Our target is the ribosomal protein eL8/eL30/eS12/Gadd45 domain-containing protein from Staphylococcus.

Target sequence: MTKEQIFNFLGLAMRARKVKVGESVLISEIKKRNIKLVILSTDASDNAKKNIKNKCDTYHVPFRVFGTRVELGQSLGKEERVNVGVTDSGFSKKLMSMIDEYCKE

Starting nanobody, numbered sequentially along its chain: QWQLVESGGGLVQAGGSLRLSCTASGFSVSDDDMGWYRQTAGNEREWVAFITRRGLLFYADSVKGRFTISRDNAKNTVYLQMNSLKPEDTAVYYCAAFVLVRGELSTYWGQGTPVTVSS

A model of the two together, with the target as the first chain:
């Protein structure tokens, strides 16, 4: 499992309209129970990571730290992104599996 | 006009095989990300397999090792080879294309082809 495969799959999720971006949008969608996975960038500030992690814990949303802001943005065809929310359980489950496999290597 | 037509569904015994076809018109299957979804009554469509425009393959964990997605650009067709079928694979299977036009993402669906796997 490579980083490029994971980013390509995240891009598919975006094209399938199963991705939300932006901290305020993401927090709102987490509260609505619409987010199935949060991906935080590796280079997010400690405060940004803490804020999103706390919301994920409160609403029982899995999260992973993966990819830089530039890498996440490029995978979505966008500018830099600190955080990404996945709204589909199938995409979420596969992404977690891919990230966890990559991180074991 | 953009169109996807699925075929190859039917009734099959558990452990059997089927090959689904999805033929596109109005666009080239090599230019877009293509995929297969399936749906049972009362549930959302669930993704099964994707082939990206770059040729990368992705599978749902429930079908990995049993299903194979492929593309034949000369026939403008995407295939789903389904082996070792189980009763839980019973569903209507839909072909999908994810098309970007002028920065707007559109998803095109076929009509669906039903697959029934008997025990």
């Amino acid at each position: 499992m490579t980083k490029e495969q994971i980013f390509n799959f995240l891009g598919l999720a975006m094209r399938a309209r199963k991705v939300k971006v932006g901290e305020s949008v993401l927090i709102s969608e987490i509260k609505k129970r619409n987010i199935k996975l949060v991906i935080l960038s590796t280079d997010a500030s400690d405060n940004a990571k803490k804020n999103i992690k706390n919301k994920c814990d409160t609403y029982h949303v899995p999260f992973r730290v993966f990819g830089t802001r530039v890498e996440l943005g490029q995978s979505l065809g966008k500018e830099e992104r600190v955080n990404v929310g996945v709204t589909d359980s199938g995409f979420s489950k596969k992404l977690m599996s891919m990230i966890d496999e990559y991180c074991k290597e | 006009q953009w169109q996807l037509v699925e075929s190859g569904g039917g009734l099959v015994q558990a452990g059997g095989s089927l090959r689904l076809s999805c033929t596109a018109s109005g666009f080239s299957v090599s230019d877009d990300d293509m995929g297969w979804y399936r749906q049972t009554a009362g549930n959302e469509r669930e993704w099964v397999a994707f082939i990206t425009r770059r040729g990368l393959l992705f599978y749902a964990d429930s079908v990995k090792g049993r299903f194979t997605i492929s593309r034949d650009n000369a026939k403008n067709t995407v295939y789903l080879q389904m082996n070792s079928l189980k009763p839980e694979d019973t569903a209507v299977y839909y072909c999908a294309a994810f098309v970007l036009v002028r920065g707007e993402l559109s998803t095109y669906w076929g009509q669906g082809t039903p697959v029934t796997v008997s025990s």

Every structure and binding effect here is computed, and would take experiments to confirm.

## Mutant 1: F58H

Given F58H, the mutant is expected to fall short of its parent, the starting nanobody, in binding the target. F58 sits in the binder's CDR2, with its ring against target residues Q5, N8, F9, L12 and M98. With histidine we get no reliable pose, so we can only infer that a more polar ring suits this largely hydrophobic patch poorly. We keep F58.

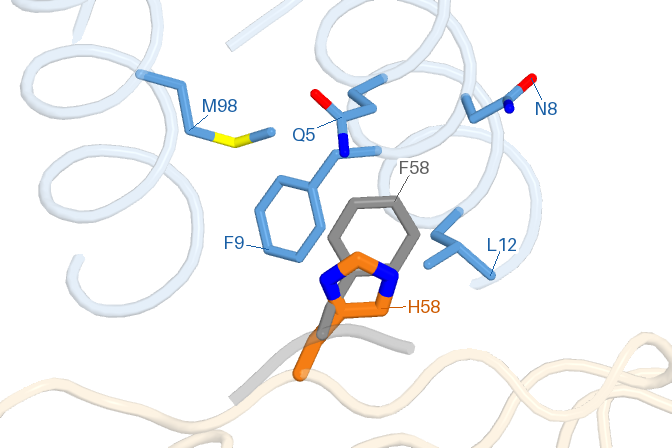
F58H beside target Q5, N8, F9, L12 and M98, with the old side chain in gray, the new one in orange and the target's residues in blue. Throughout, dashed lines are the polar contacts of just the one model drawn; the text follows the consensus of the predictions, so the two can differ.

## Mutant 2: D33E

Against the parent, the D33E mutant loses on predicted affinity. In CDR1, D33 rests against the target's L12 and forms a salt bridge with its R15. Glutamate keeps the negative charge, yet the complex can no longer be placed with confidence. Perhaps the extra methylene carries the carboxylate past the spot where it pairs best with the arginine. The aspartate stays.

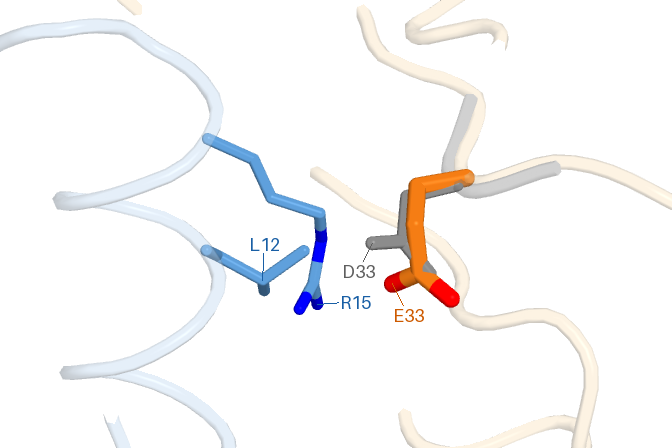
D33E with target residues L12 and R15.

## Mutant 3: T52W

If we build T52W into the binder, the target is predicted to find it a looser partner. T52, in CDR2, touches the target's L12, while the tryptophan mutant has no dependable pose to inspect. Binder residues D33, F50 and F58 already gather around that same leucine, so there may be too little room for an indole. The parent is unchanged.

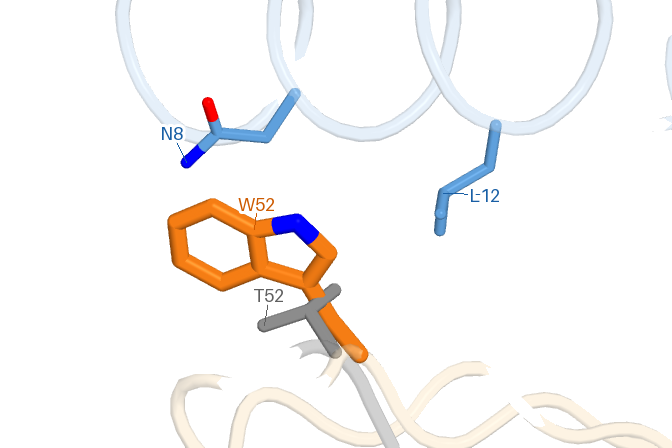
T52W with target residues N8 and L12.

## Mutant 4: F98E

In terms of predicted binding, F98E is a large improvement over the parent. F98, in CDR3, lies against the target's R15 and A16, and glutamate keeps only the contact with A16. But look at the rest of the binder. R53 now leans on target R15, T107 gains a hydrogen bond to target R17, and L105 trades its backbone hydrogen bond to R17 for packing against it.

An acid near two arginines sounds attractive, but E98 makes no modelled salt bridge. Removing the bulky ring may instead let its neighbours settle against the target. This mutant becomes the parent.

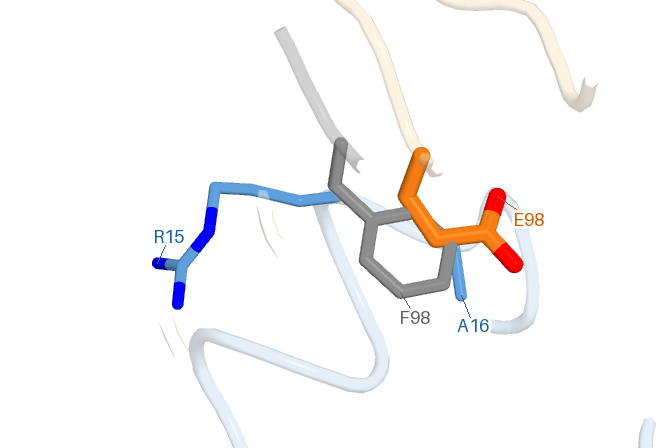
F98E with target residues R15 and A16.

## Mutant 5: T107Q

If the binder takes on T107Q, its engagement with the target is expected to be impaired. The CDR3 threonine hydrogen-bonds to R17, in a target loop, whereas glutamine only grazes target A16. A hydrogen bond from the binder's D61 to the target's S97 also disappears. Glutamine has polar groups of its own, but its greater length probably puts them out of position. We stay with T107.

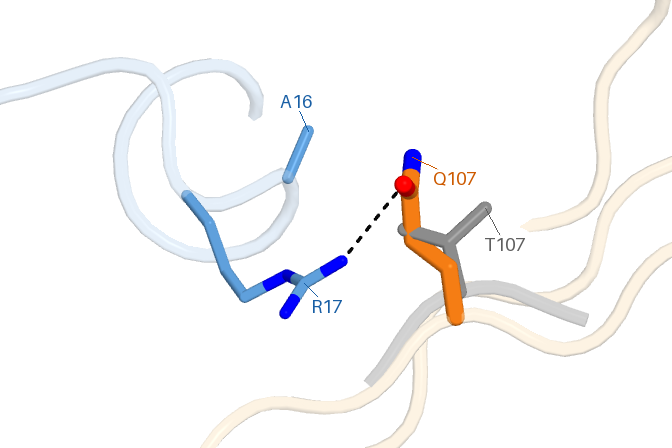
T107Q with target residues A16 and R17.

## Mutant 6: L105Y

With L105Y in place, the nanobody is predicted to bind better than the parent. Leucine at this CDR3 position contacts the target's R15 and R17. Tyrosine still lies against R15, and meets R17 through a backbone hydrogen bond in place of packing. An aromatic ring offers a broad, flat face to an arginine, which may account for the gain. We carry Y105 forward with E98.

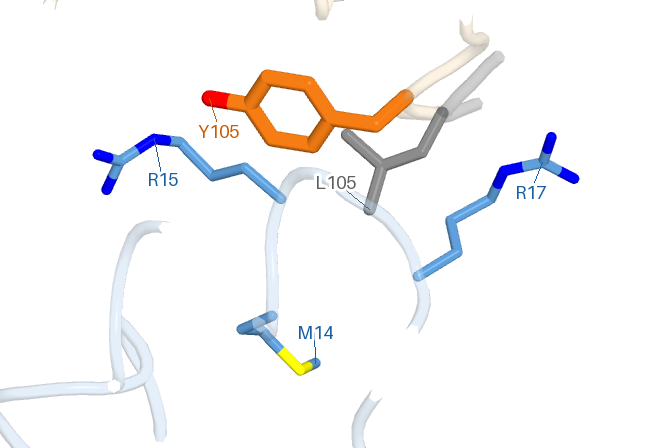
L105Y with target residues M14, R15 and R17.

## Mutant 7: F58V

Given F58V, the mutant is expected to roughly equal the parent in binding. In this parent, F58 contacts the target's N8 and F9. Valine contacts target F9, G90 and F91, with the binder in a different pose, so we cannot treat it as a simple stand-in for the ring. Taken with the histidine result, this suggests that hydrophobic character matters more here than aromaticity, although the two had different parents. We retain F58.

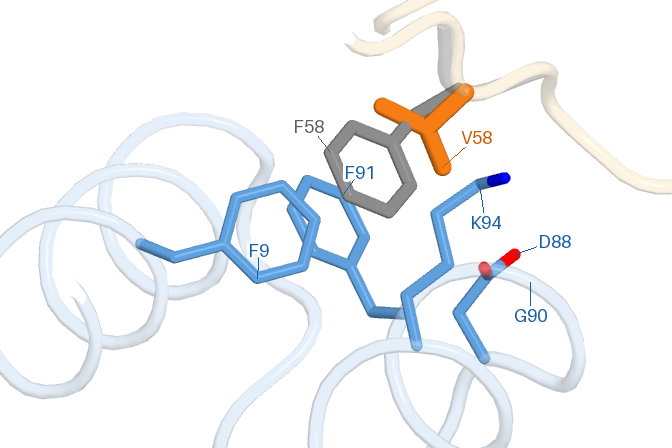
F58V, with the old binder laid onto the new pose, beside target F9, D88, G90, F91 and K94.

## Mutant 8: Y105W

Against the parent, Y105W about ties on computed affinity. Tryptophan keeps the packing against target R15 but lacks the backbone hydrogen bond to target R17. It seems that either large aromatic side chain can serve the arginine, and that this hydrogen bond is dispensable, at least with tryptophan present. Tyrosine remains in the parent.

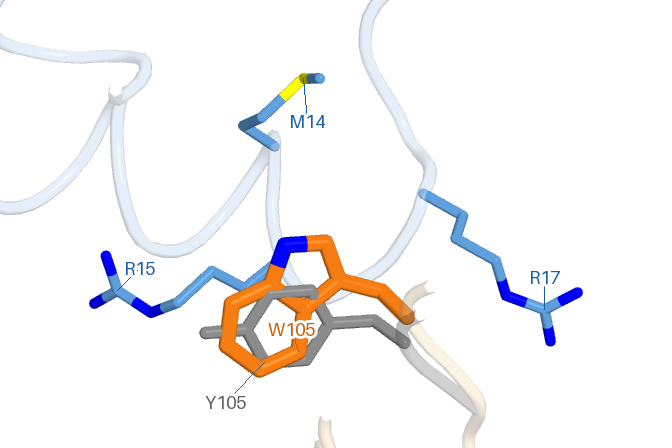
Y105W with target residues M14, R15 and R17.

## Mutant 9: Y105V

If we put Y105V into the binder, the target is predicted to find it a far looser partner. Here we have the converse of tryptophan: valine keeps the backbone hydrogen bond to target R17 and loses the contact with target R15. The binder's D33 picks up some packing against R15, apparently without making up the difference. Valine is probably too short, which points to side-chain contact with R15 as the main job of position 105. We keep Y105.

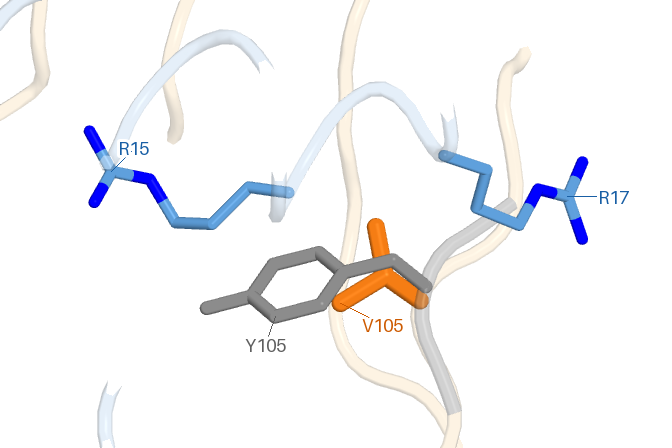
Y105V with target residues R15 and R17.

## Mutant 10: D33Q

For modelled binding, D33Q is a large step backward from the parent. Aspartate contacts the target's L12 and pairs with its R15. Glutamine is both longer and neutral, so it cannot form that salt bridge, and no trustworthy pose emerges. Either the length or the missing charge could be responsible, since this replacement alters both. D33 stays.

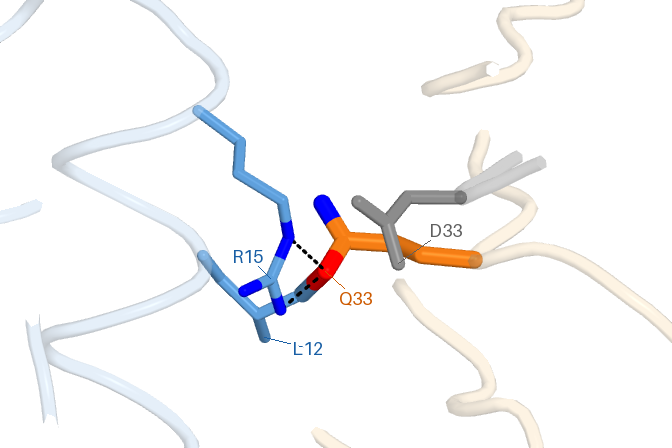
D33Q with target residues L12 and R15.

## Mutant 11: D33N

If the binder takes on D33N, its hold on the target is expected to be severely weakened. Asparagine is nearly the size and shape of aspartate, yet it too leaves the pose uncertain. That implicates the charge, and with it the salt bridge to target R15. Recall that glutamate keeps the charge and still falls short, so the position appears to need both an acid and a short reach. The parent stands.

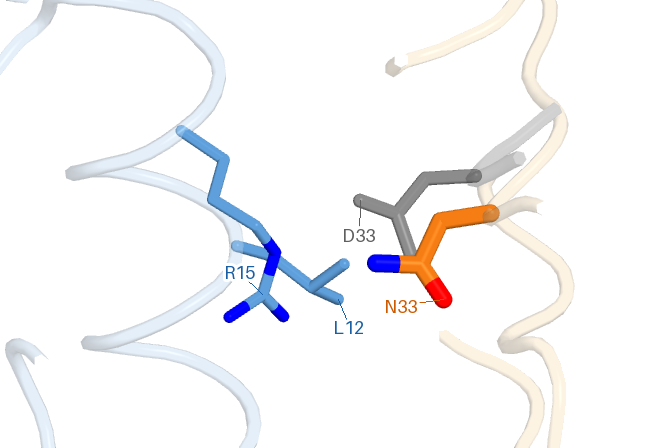
D33N with target residues L12 and R15.

## Mutant 12: D31G

With D31G in place, predicted binding is about the same as the parent's. Neither the aspartate nor the glycine makes a lasting contact with the target. Notice that this acid is only two positions from D33 in CDR1. The contrast suggests that what counts is a negative charge placed against a partner, more than the loop's overall charge. We leave D31 as it is.

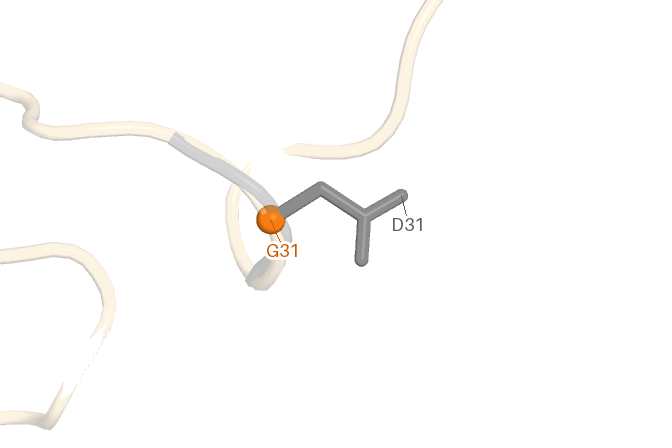
D31G, with no target residue near enough to be drawn.

## Mutant 13: R54G

Given R54G, the mutant is expected to bind about as well as the parent. R54, in CDR2, makes a hydrogen bond to the target's N8, and glycine has no consistent contact. The bond apparently contributes little, as is common when a flexible polar side chain can bond to water just as easily. We do not carry the replacement forward.

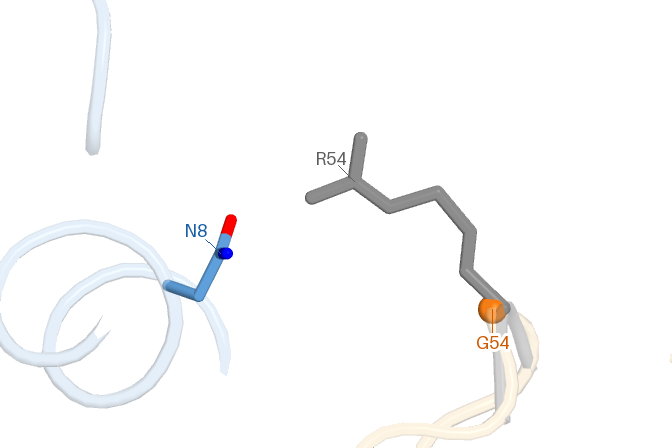
R54G with target residue N8.

## Mutant 14: E98I

Against the parent, the E98I mutant wins on predicted affinity. Glutamate touches only the target's A16, while isoleucine lies against both R15 and A16. Elsewhere, the binder's F50 loses its contact with target F91.

So position 98 does not need a negative charge. The original phenylalanine touches the same two target residues, so the contacts alone do not explain the ranking. A reasonable inference is that isoleucine supplies nonpolar packing without the crowding of a ring. Our parent now carries I98 and Y105.

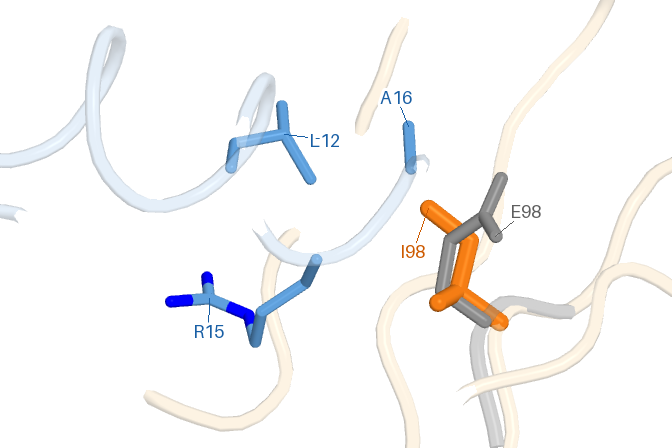
E98I with target residues L12, R15 and A16.

## Mutant 15: F50K

If F50K goes into the binder, the target is predicted to find it a much looser partner. F50, in CDR2, rests against the target's L12, and the lysine mutant yields no convincing pose. Burying a charge beside a leucine means giving up water with little in return, which is the likely cost. The target's nearby R15 may make a positive charge less welcome still. We keep F50.

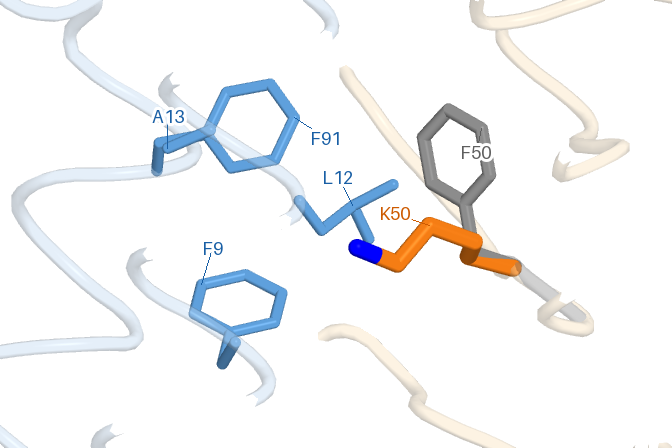
F50K, with the mutant laid onto the parent's pose, beside target F9, L12, A13 and F91.

## Mutant 16: Y59N

In terms of computed binding, Y59N is neither a clear gain nor a clear loss relative to the parent. This CDR2 residue hydrogen-bonds to the target's K94 through its backbone, and asparagine does the same. The binder's F50 also regains contact with target F91. A main-chain bond can survive a change of side chain, which probably explains the tolerance. Y59 remains.

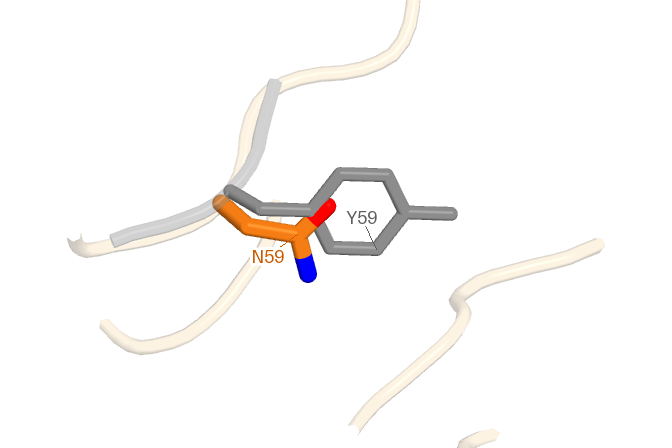
Y59N, with no target residue close enough to appear.

## Mutant 17: R54N

If the binder takes on R54N, its engagement with the target is expected to be roughly preserved. In this parent, R54 only brushes the target's N8, and asparagine makes no persistent contact. Binder F50 again picks up target F91. As with glycine, losing the arginine seems to matter little, and the parent stays as it is.

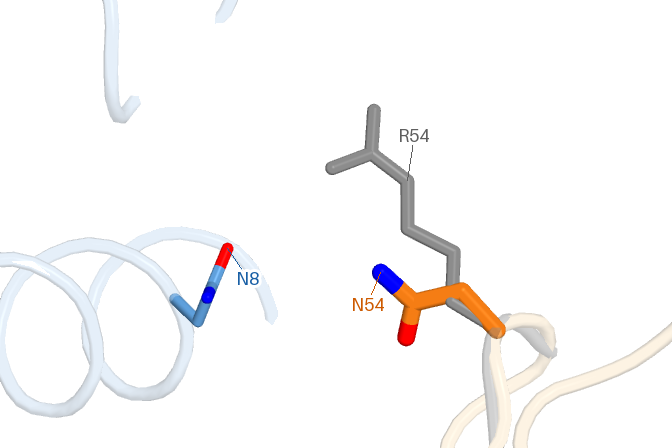
R54N with target residue N8.

## Mutant 18: I98L

With I98L in place, the nanobody is predicted to bind much as the parent does. Leucine contacts the target's R15 and A16 just as isoleucine does, and binder F50 once more reaches target F91. The site appears to accept a medium-sized aliphatic side chain with either branching pattern. We keep I98.

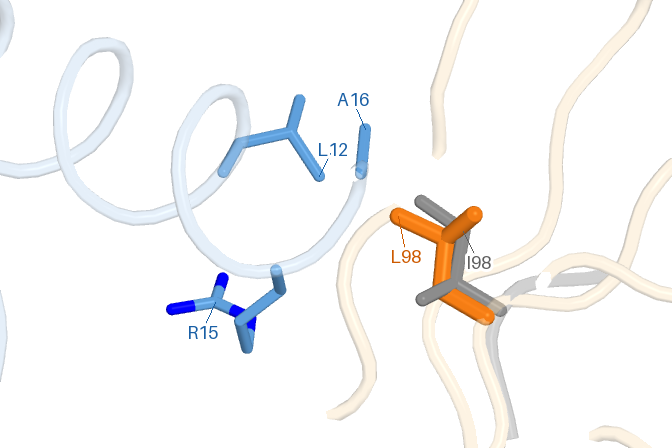
I98L with target residues L12, R15 and A16.

## What the target wants from a binder

The best design overall carries F98I and L105Y relative to the start. It is predicted to bind far better than the starting nanobody, and its interface is modelled with confidence.

Its sequence: QWQLVESGGGLVQAGGSLRLSCTASGFSVSDDDMGWYRQTAGNEREWVAFITRRGLLFYADSVKGRFTISRDNAKNTVYLQMNSLKPEDTAVYYCAAIVLVRGEYSTYWGQGTPVTVSS

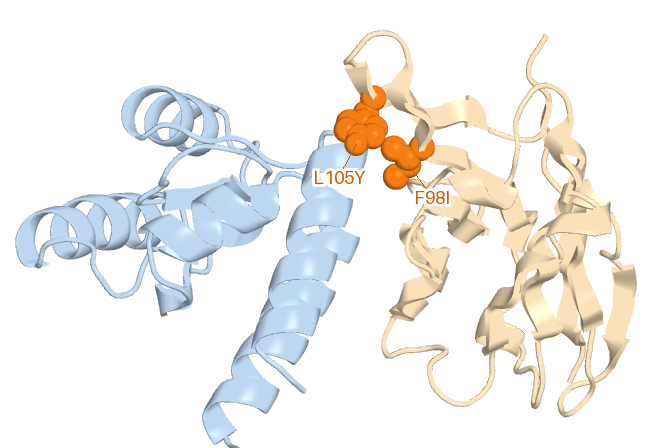
The whole final complex, with the target in pale blue, the binder in pale orange and the changed side chains, I98 and Y105, as orange spheres.

The predictions favor a binder built around the target's R15 and the hydrophobic helical surface at its F9 and L12. Facing R15, they favor aspartate at binder position 33 for the salt bridge, a large aromatic such as tyrosine or tryptophan at 105, and isoleucine or leucine at 98. On the hydrophobic surface, they favor keeping phenylalanine at 50 and a nonpolar residue at 58, where valine is tolerated with a change of pose. Threonine is preferred to the larger alternative tried at each of positions 52 and 107.

In the final model, the binder's framework W47 also lies against target F9 and K94, while its D61 and E104 form salt bridges with target K94 and R17, respectively. No mutant tests how much these contribute. Binder positions 31, 54 and 59 tolerate the replacements tried.

The changes to avoid most, by these predictions, are neutralizing D33, putting lysine at 50 and shrinking 105 to valine, along with leaving phenylalanine at 98. Glutamate at 33, tryptophan at 52, histidine at 58 and glutamine at 107 are also disfavored. Above all, the predictions favor a short acid paired with the target's R15, with well-fitted aliphatic and aromatic side chains around it.